Antibody variants against a BrnT family toxin

The surface that this antibody covered on its target, a BrnT family toxin, was made of strands and a neighbouring helical stretch. The strands offered tryptophans, threonines and valines, while the helical part mixed hydrophobic side chains with arginines and acidic residues. All structures and binding changes described here were computed, not measured.

The target sequence was: MVYTKNKSFSFEWDNLKSEKNLKKHGVSFELAMTVFDDPWAWITTDEKHSTVTEVREWIVGLSDNGVLVVVFTKRLHGKVYRIISARAASRRERRIYEDFKKLSF

The starting antibody variable domains were: VH: QVQLVQSGAEVKKPGASVKVSCKASGYTFTSFIIHWVRQAPGQGLEWMGYISPAKGLVKYNEKFRGKATMTSDTSASTAYMELSSLRSDDTAVYYCARSDWFSLYFDYWGQGTTVTVSS VL: DIVMTQSPSTLSASVGDRVTITCKASQDIEKYLAWYQQKPGKAPKLLISDASTLESGVPSRFSGSGSGTEFTLTISSLQPDDFATYFCQQLEDYPLTFGQGTKLEIK

Computed backbone of the complex, before any changes:
């Protein structure tokens, strides 16, 4: 599914994985894509789950409903972000995110 | 693959400063954070703080605030740590190490830089 | 600050021995503990993350266990390459802190 709204890139995902993720984690991929609007979001490479042909990344950021951890990959030279999974951040992860954010003030 | 290469050993007099470099390769530099760790002769390991190259943000262990200044140059994939007003008890091996943002485990380490402060 | 206390400080053992190193935290750190191996003149090497997860390339004779405040590193059959200093590290809260180290020496 491709979703574009006022960005230089668009989002996509597998609908079956989105439905499974919502059932398992209570997080829709529509909510997950809102973390990419967080200027304080943290992005890192998921080396354990990346392959030569698919580099997976984590973004942790504030969504429209709480801090989420979103796994994604970039396609079409960064013009498309494919969402792979999303979940609420743990208490420890939220503390790390908030501590990082406070360093910038 | 992933590699952190540090600058060479330094011998300094008290009152001087030193800047240690840590050049990263084999991964996207801005996707990870760089920690600095001190090991004085015959001592254990002390975490000094980290820098996030992506944001240029630094967290110091308060013990080292004012002694250490951490910076980075993303175009060179290099992190730096400067030690000021050196004293003999700053003599140690200084390591850089990489982690991701959420697990924080130091999966790759630089080879260490020996800083010797003697009068 | 969370204080990490290792025991013993020095351990003498022979090739083939089973050895256990203990690390205690001054407060609950759940599973957020790493074990490192350091040989003289070398950087530490990550052996175990999350208290019990063996890192890639680490021999299966190494294992970790524990949660909360007490953790162990076990080497089931000591090899010549295992004589080194071992450090635990808590990763629950800042400042990140290490145990004082355990030197494993050949008997």
């Amino acid at each position: 599914m491709v979703y574009t709204k006022n960005k230089s890139f668009s989002f996509e995902w597998d609908n079956l994985k989105s439905e499974k993720n919502l059932k398992k984690h209570g997080v829709s991929f529509e909510l997950a894509m809102t973390v990419f609007d967080d200027p304080w979001a943290w992005i890192t490479t998921d080396e354990k789950h990346s392959t030569v042909t698919e580099v997976r990344e984590w973004i942790v950021g504030l969504s429209d409903n709480g801090v989420l951890v979103v796994v994604f990959t970039k396609r079409l030279h960064g013009k498309v972000y494919r969402i792979i999974s999303a979940r609420a951040a743990s208490r420890r992860e939220r503390r790390i995110y908030e501590d990082f954010k406070k360093l910038s003030f | 693959q992933v590699q952190l290469v540090q600058s060479g050993a330094e011998v300094k007099k008290p009152g001087a400063s030193v800047k240690v470099s840590c050049k990263a390769s084999g991964y996207t530099f801005t996707s990870f954070i760089i920690h600095w760790v001190r090991q004085a002769p015959g001592q254990g390991l002390e975490w000094m703080g980290y820098i996030s190259p992506a944001k240029g943000l630094v967290k110091y262990n308060e013990k080292f605030r004012g002694k250490a200044t951490m910076t980075s140059d993303t175009s060179a994939s290099t992190a730096y740590m400067e030690l000021s007003s050196l004293r003999s008890d700053d003599t140690a091996v200084y390591y850089c190490a990489r982690s991701d943002w959420f697990s924080l485990y130091f999966d790759y380490w630089g080879q260490g830089t020996t800083v010797t402060v003697s009068s | 600050d969370i204080v990490m206390t290792q025991s013993p400080s020095t351990l003498s053992a022979s090739v083939g021995d089973r050895v256990t190193i203990t690390c205690k935290a001054s407060q609950d750190i759940e599973k957020y503990l790493a074990w490192y191996q350091q040989k003289p003149g070398k950087a530490p090497k990550l052996l175990i993350s999350d208290a019990s997860t063996l890192e890639s390339g680490v021999p299966s004779r190494f294992s970790g266990s524990g949660s909360g405040t007490e953790f162990t590193l076990t080497i089931s059959s000591l090899q010549p390459d295992d004589f080194a200093t071992y450090f635990c590290q808590q990763l629950e809260d800042y400042p990140l802190t290490f145990g004082q180290g355990t030197k494993l020496e050949i008997k």

Numbering ran sequentially along each chain. In the starting model, heavy-chain CDR-H1 lay near target Thr44, CDR-H2 covered target Phe100 and Leu103, and CDR-H3 reached target Trp42 and Arg92. The light chain met target Arg92 and Arg95. A script chose the swaps, making each on the running best.

I'd call heavy-chain Phe102→Leu a predicted winner for binding the target. In CDR-H3, the phenylalanine had rested against target Glu93 and made a backbone hydrogen bond to target Arg92. Leucine kept both and also reached target Trp58, Val60 and Val69, so its flexible, branched side chain probably fitted this hydrophobic patch better than a flat ring. Among other shifts, heavy-chain Leu104 met target Ile96, and light-chain Glu92 lost its salt bridge to target Arg92. This mutant became the running best.

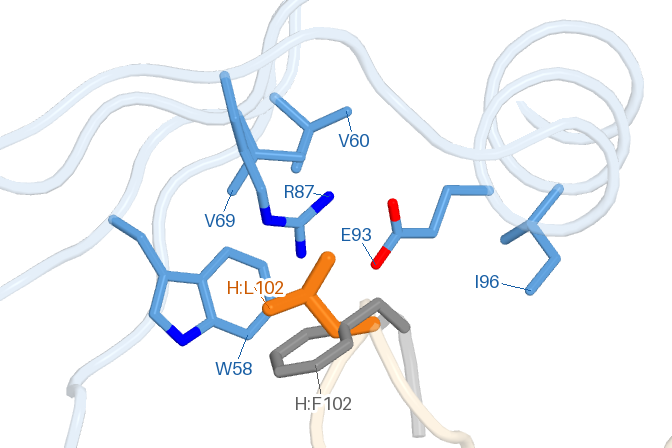
Heavy-chain Phe102→Leu, with the old side chain gray, the new one orange, and target residues including Trp58, Val60, Val69 and Glu93 blue. Each close-up shows one of several predicted models, with close polar atoms joined by dashes; the text counts only contacts that most of the models share.

For heavy-chain Leu102→Pro, the direction of predicted binding was steeply downward. The mutant could not be placed reliably on the target, leaving no new contacts to inspect. Proline restricts the backbone and lacks both an amide hydrogen and leucine's reach, any of which might have mattered. Leucine stayed.

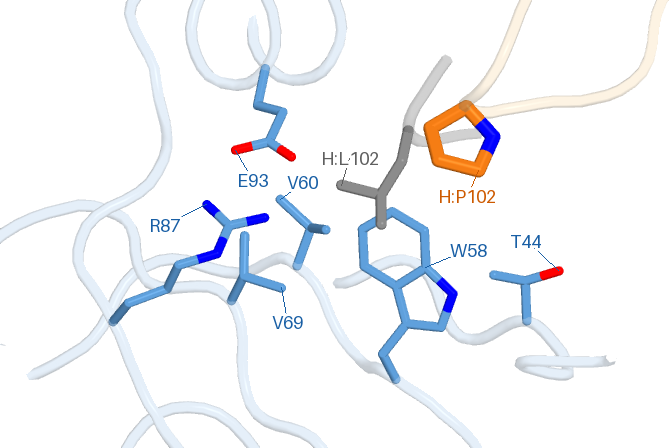
Heavy-chain Leu102→Pro near target Trp58, Val60, Val69 and Glu93.

In the heavy-chain Lys59→Ala mutant, the expected strength of binding shrank greatly. This CDR-H2 lysine had formed a salt bridge with target Asp99 and leaned on target Leu103. Alanine had neither the charge nor the length for that role, a plausible explanation, although there was no trustworthy structure to check it against. The lysine was kept.

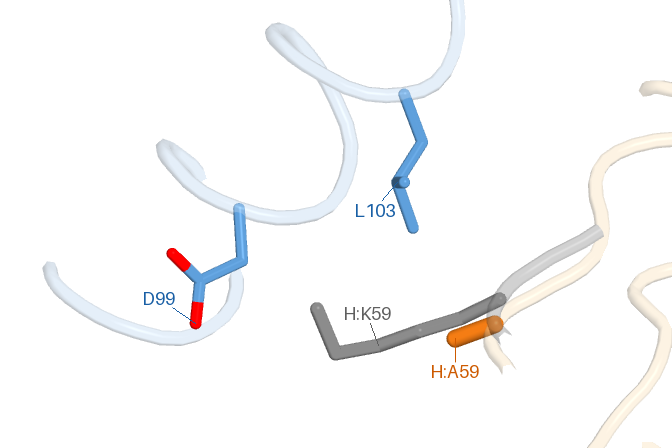
Heavy-chain Lys59→Ala beside target Asp99 and Leu103.

I'd call light-chain Tyr94→Ile a loser for predicted binding. The CDR-L3 tyrosine had lain against target Asp99, whereas isoleucine found no lasting partner. Heavy-chain Lys59 also lost its packing against that aspartate, and heavy-chain Tyr50 left target Leu103. The ring may have supported this edge of the interface, and it remained in the running best.

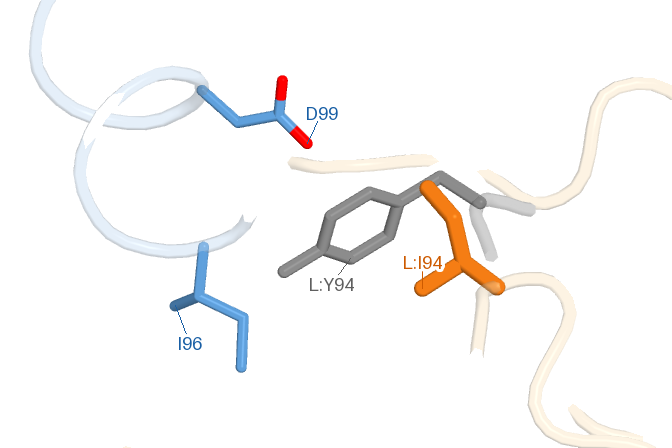
Light-chain Tyr94→Ile beside target Ile96 and Asp99.

With heavy-chain Leu102→Val, computed binding moved downward. Valine preserved the backbone hydrogen bond and the contacts with target Trp58 and Glu93, and it picked up target Trp42. It no longer reached target Val60 or Val69, however. Being hydrophobic was apparently not enough when the side chain was a carbon shorter, and leucine held its place.

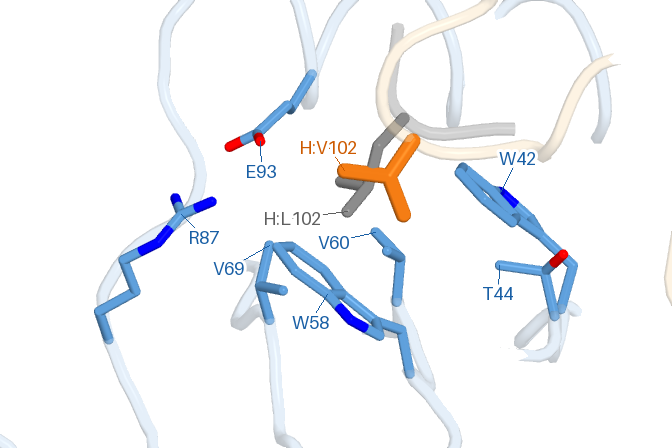
Heavy-chain Leu102→Val among target Trp42, Trp58, Val60, Val69 and Glu93.

For the light-chain Asp93→Arg mutant, the predicted strength of binding grew greatly. In the running best, this CDR-L3 aspartate had only grazed target Arg95. Arginine lay against that residue, despite bringing like charges together. Light-chain Glu92 regained its salt bridge to target Arg92, while heavy-chain Lys55 lost a hydrogen bond to the backbone of target Ala41. These contacts did not readily explain so large a gain, and simple charge pairing would have suggested the opposite. The swap was carried forward.

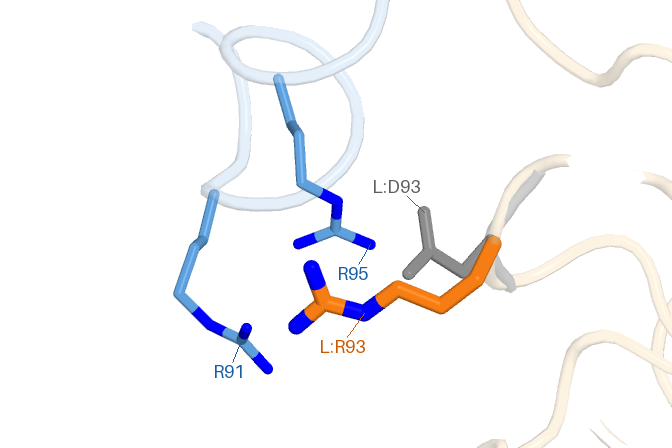
Light-chain Asp93→Arg next to target Arg91 and Arg95.

I'd call heavy-chain Ser31→Thr neutral for modelled binding. In CDR-H1, threonine kept serine's packing and backbone hydrogen bond with target Thr44 and added a hydrogen bond to target Thr45. A new hydrogen bond often just replaces one with water, which may be why it brought no clear benefit. Serine stayed.

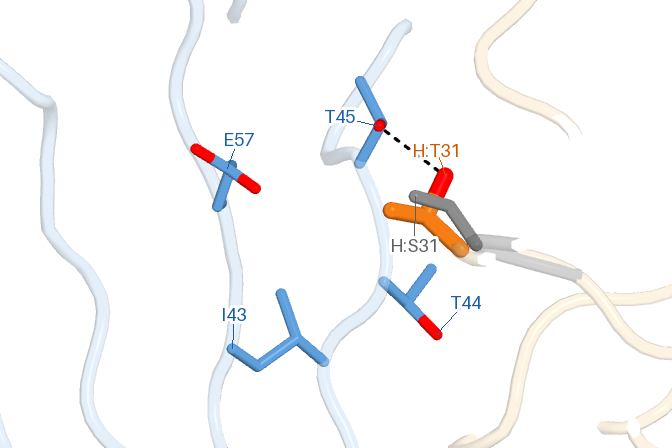
Heavy-chain Ser31→Thr alongside target Ile43, Thr44 and Thr45.

For heavy-chain Trp101→Pro, predicted binding moved in no clear direction. The CDR-H3 tryptophan had touched target Trp42 and Phe100. Proline held on to target Trp42 and exchanged Phe100 for Thr44, suggesting that the large indole ring was dispensable. The running best was unchanged.

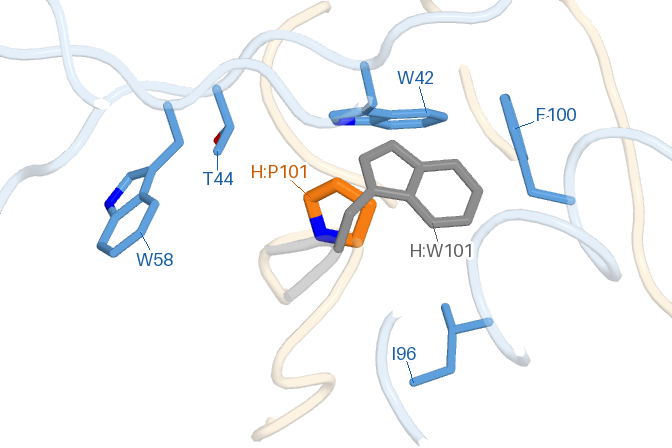
Heavy-chain Trp101→Pro near target Trp42, Thr44 and Phe100.

In the heavy-chain Ser103→Leu mutant, the computed strength of binding shrank. Either residue made the same backbone hydrogen bond from CDR-H3 to target Arg92, so the larger side chain added nothing directly. Some packing appeared elsewhere, but heavy-chain Lys55, Leu102 and Leu104 lost touch with target Phe100, Val69 and Ile96, respectively. The extra bulk may have displaced its neighbours, and the swap was dropped.

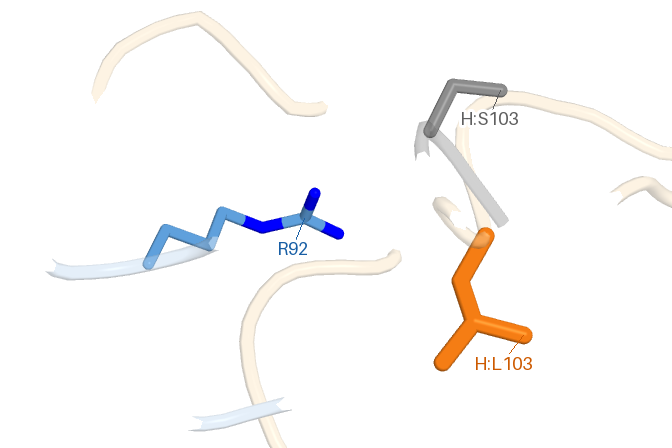
Heavy-chain Ser103→Leu beside target Arg92.

I'd call heavy-chain Leu104→Trp a loser for predicted binding, by a wide margin. Tryptophan retained this CDR-H3 position's contact with target Ile96 and extended to target Phe100. Yet heavy-chain Ser103 lost its backbone hydrogen bond to target Arg92, and light-chain Arg93 no longer rested on target Arg95. I suspect the big ring gained its contact by crowding the surrounding interface. Leucine was retained.

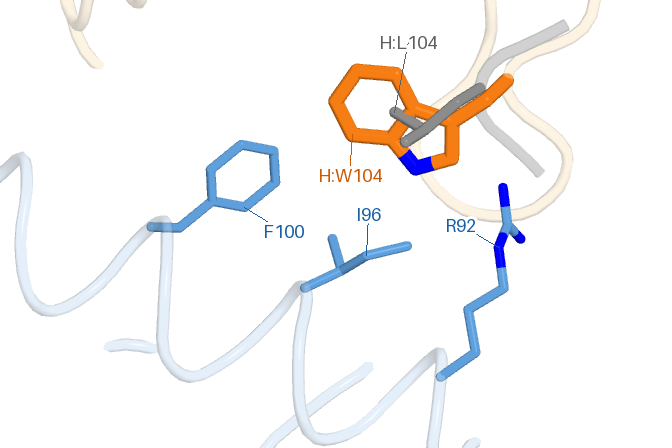
Heavy-chain Leu104→Trp with target Arg92, Ile96 and Phe100.

With heavy-chain Leu57→Tyr, expected binding stayed about level. Both side chains lay against target Phe100, Leu103 and Ser104. This CDR-H2 position seemed to have room for a ring but offered it no new partner, so the running best kept leucine.

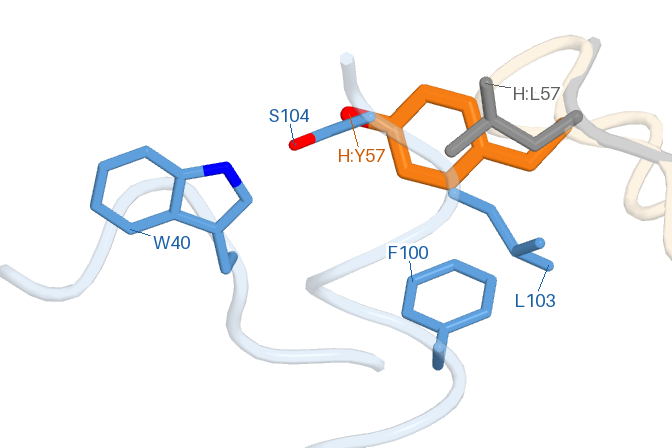
Heavy-chain Leu57→Tyr near target Phe100, Leu103 and Ser104.

For the heavy-chain Leu102→Tyr mutant, the modelled strength of binding shrank sharply. Tyrosine kept the backbone hydrogen bond and the contact with target Trp58, but gave up target Val69 and Glu93 while meeting Thr44. A rigid ring with a polar tip probably suited the hydrophobic patch poorly. Together with phenylalanine, proline and valine, it pointed to a narrow preference for the shape of leucine, which stayed.

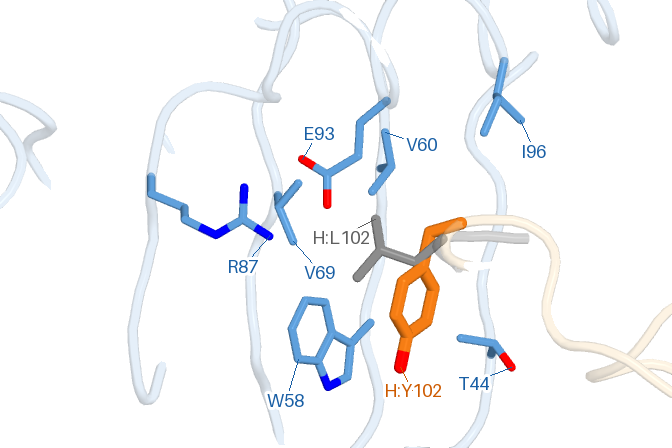
Heavy-chain Leu102→Tyr among target Thr44, Trp58, Val69 and Glu93.

I'd call light-chain Arg93→Ala neutral for predicted binding. Alanine had no persistent contact with target Arg95, and the salt bridge from light-chain Glu92 to target Arg92 disappeared. Since those losses cost so little, the earlier gain here may have owed more to removing aspartate than to adding arginine. The running best still carried arginine.

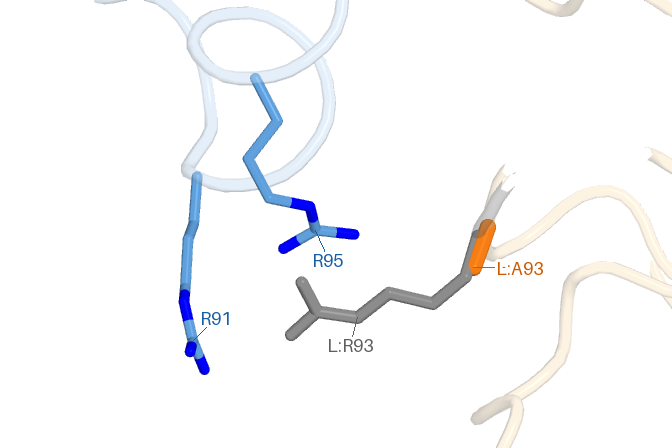
Light-chain Arg93→Ala next to target Arg91 and Arg95.

For heavy-chain Lys55→Tyr, computed binding went neither clearly up nor down. In CDR-H2, tyrosine preserved lysine's hydrogen bond to the backbone of target Pro39 and its contact with target Phe100. It also bonded to the backbone of target Ala41 and touched target Trp40 and Trp42. The contacts did not explain why this richer set brought no advantage. Lysine remained.

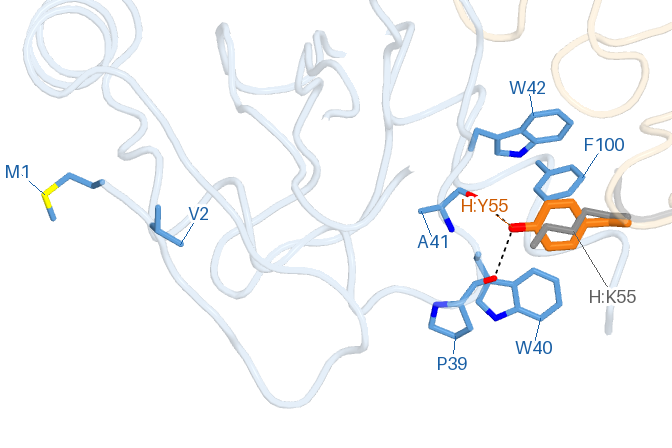
Heavy-chain Lys55→Tyr with target Pro39, Trp40, Ala41, Trp42 and Phe100.

In the heavy-chain Trp101→Leu mutant, the predicted strength of binding grew. Leucine kept tryptophan's contacts with target Trp42 and Phe100 and added target Ile96. Nearby, heavy-chain Tyr50 reached target Phe100, and heavy-chain Leu102 traded target Val69 for Val60, although heavy-chain Leu104 let go of target Ile96. Leucine may have fitted between strand and helix more snugly than tryptophan, while reaching helical residues that proline had missed. This mutant became the running best.

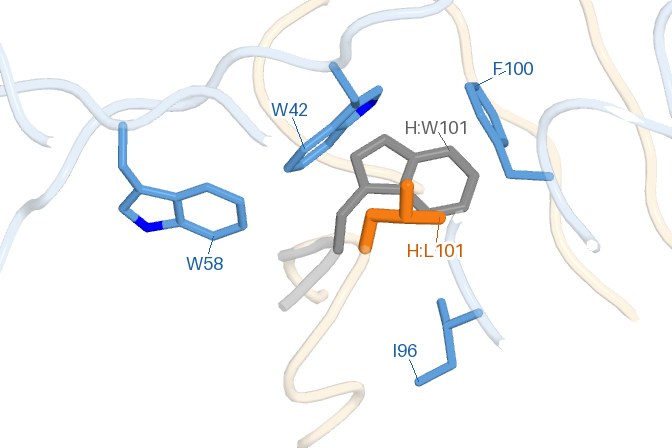
Heavy-chain Trp101→Leu among target Trp42, Trp58, Ile96 and Phe100.

The best design overall combined heavy-chain Trp101→Leu and Phe102→Leu with light-chain Asp93→Arg. Its predicted binding was far better than that of the start, and its interface was modelled with confidence.

Its sequence was: VH: QVQLVQSGAEVKKPGASVKVSCKASGYTFTSFIIHWVRQAPGQGLEWMGYISPAKGLVKYNEKFRGKATMTSDTSASTAYMELSSLRSDDTAVYYCARSDLLSLYFDYWGQGTTVTVSS VL: DIVMTQSPSTLSASVGDRVTITCKASQDIEKYLAWYQQKPGKAPKLLISDASTLESGVPSRFSGSGSGTEFTLTISSLQPDDFATYFCQQLERYPLTFGQGTKLEIK

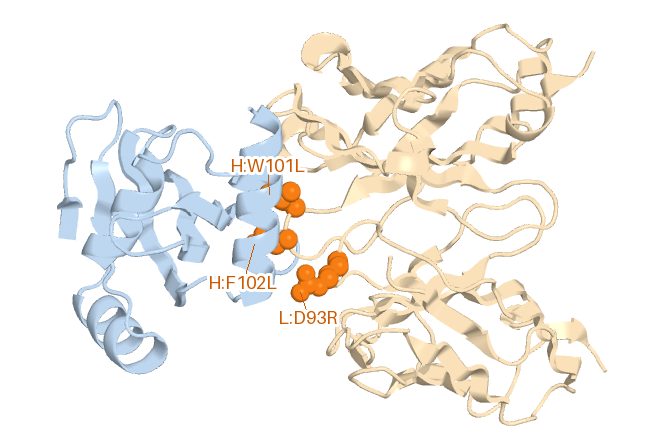
The whole final complex, with the target pale blue, the antibody pale orange, and the side chains that differ from the start as orange spheres.

Against this target, the predictions favored medium-sized aliphatic side chains in CDR-H3: leucine at heavy-chain 101 against target Trp42, Ile96 and Phe100, and leucine at heavy-chain 102 against target Trp58 and Val60. They favored keeping the positive heavy-chain Lys59 and the aromatic light-chain Tyr94 beside target Asp99, along with a small serine at heavy-chain 103 and the loop's backbone hydrogen bonds to target Arg92. Heavy-chain positions 31, 55 and 57 each tolerated the alternative tried.

The predictions argued against proline, valine or an aromatic ring at heavy-chain 102, and against extra bulk at heavy-chain 103 or 104. They also disfavored aspartate at light-chain 93, where arginine and alanine served about equally. Across this surface, they appeared to reward side chains that fitted the available space more than those that simply added contacts.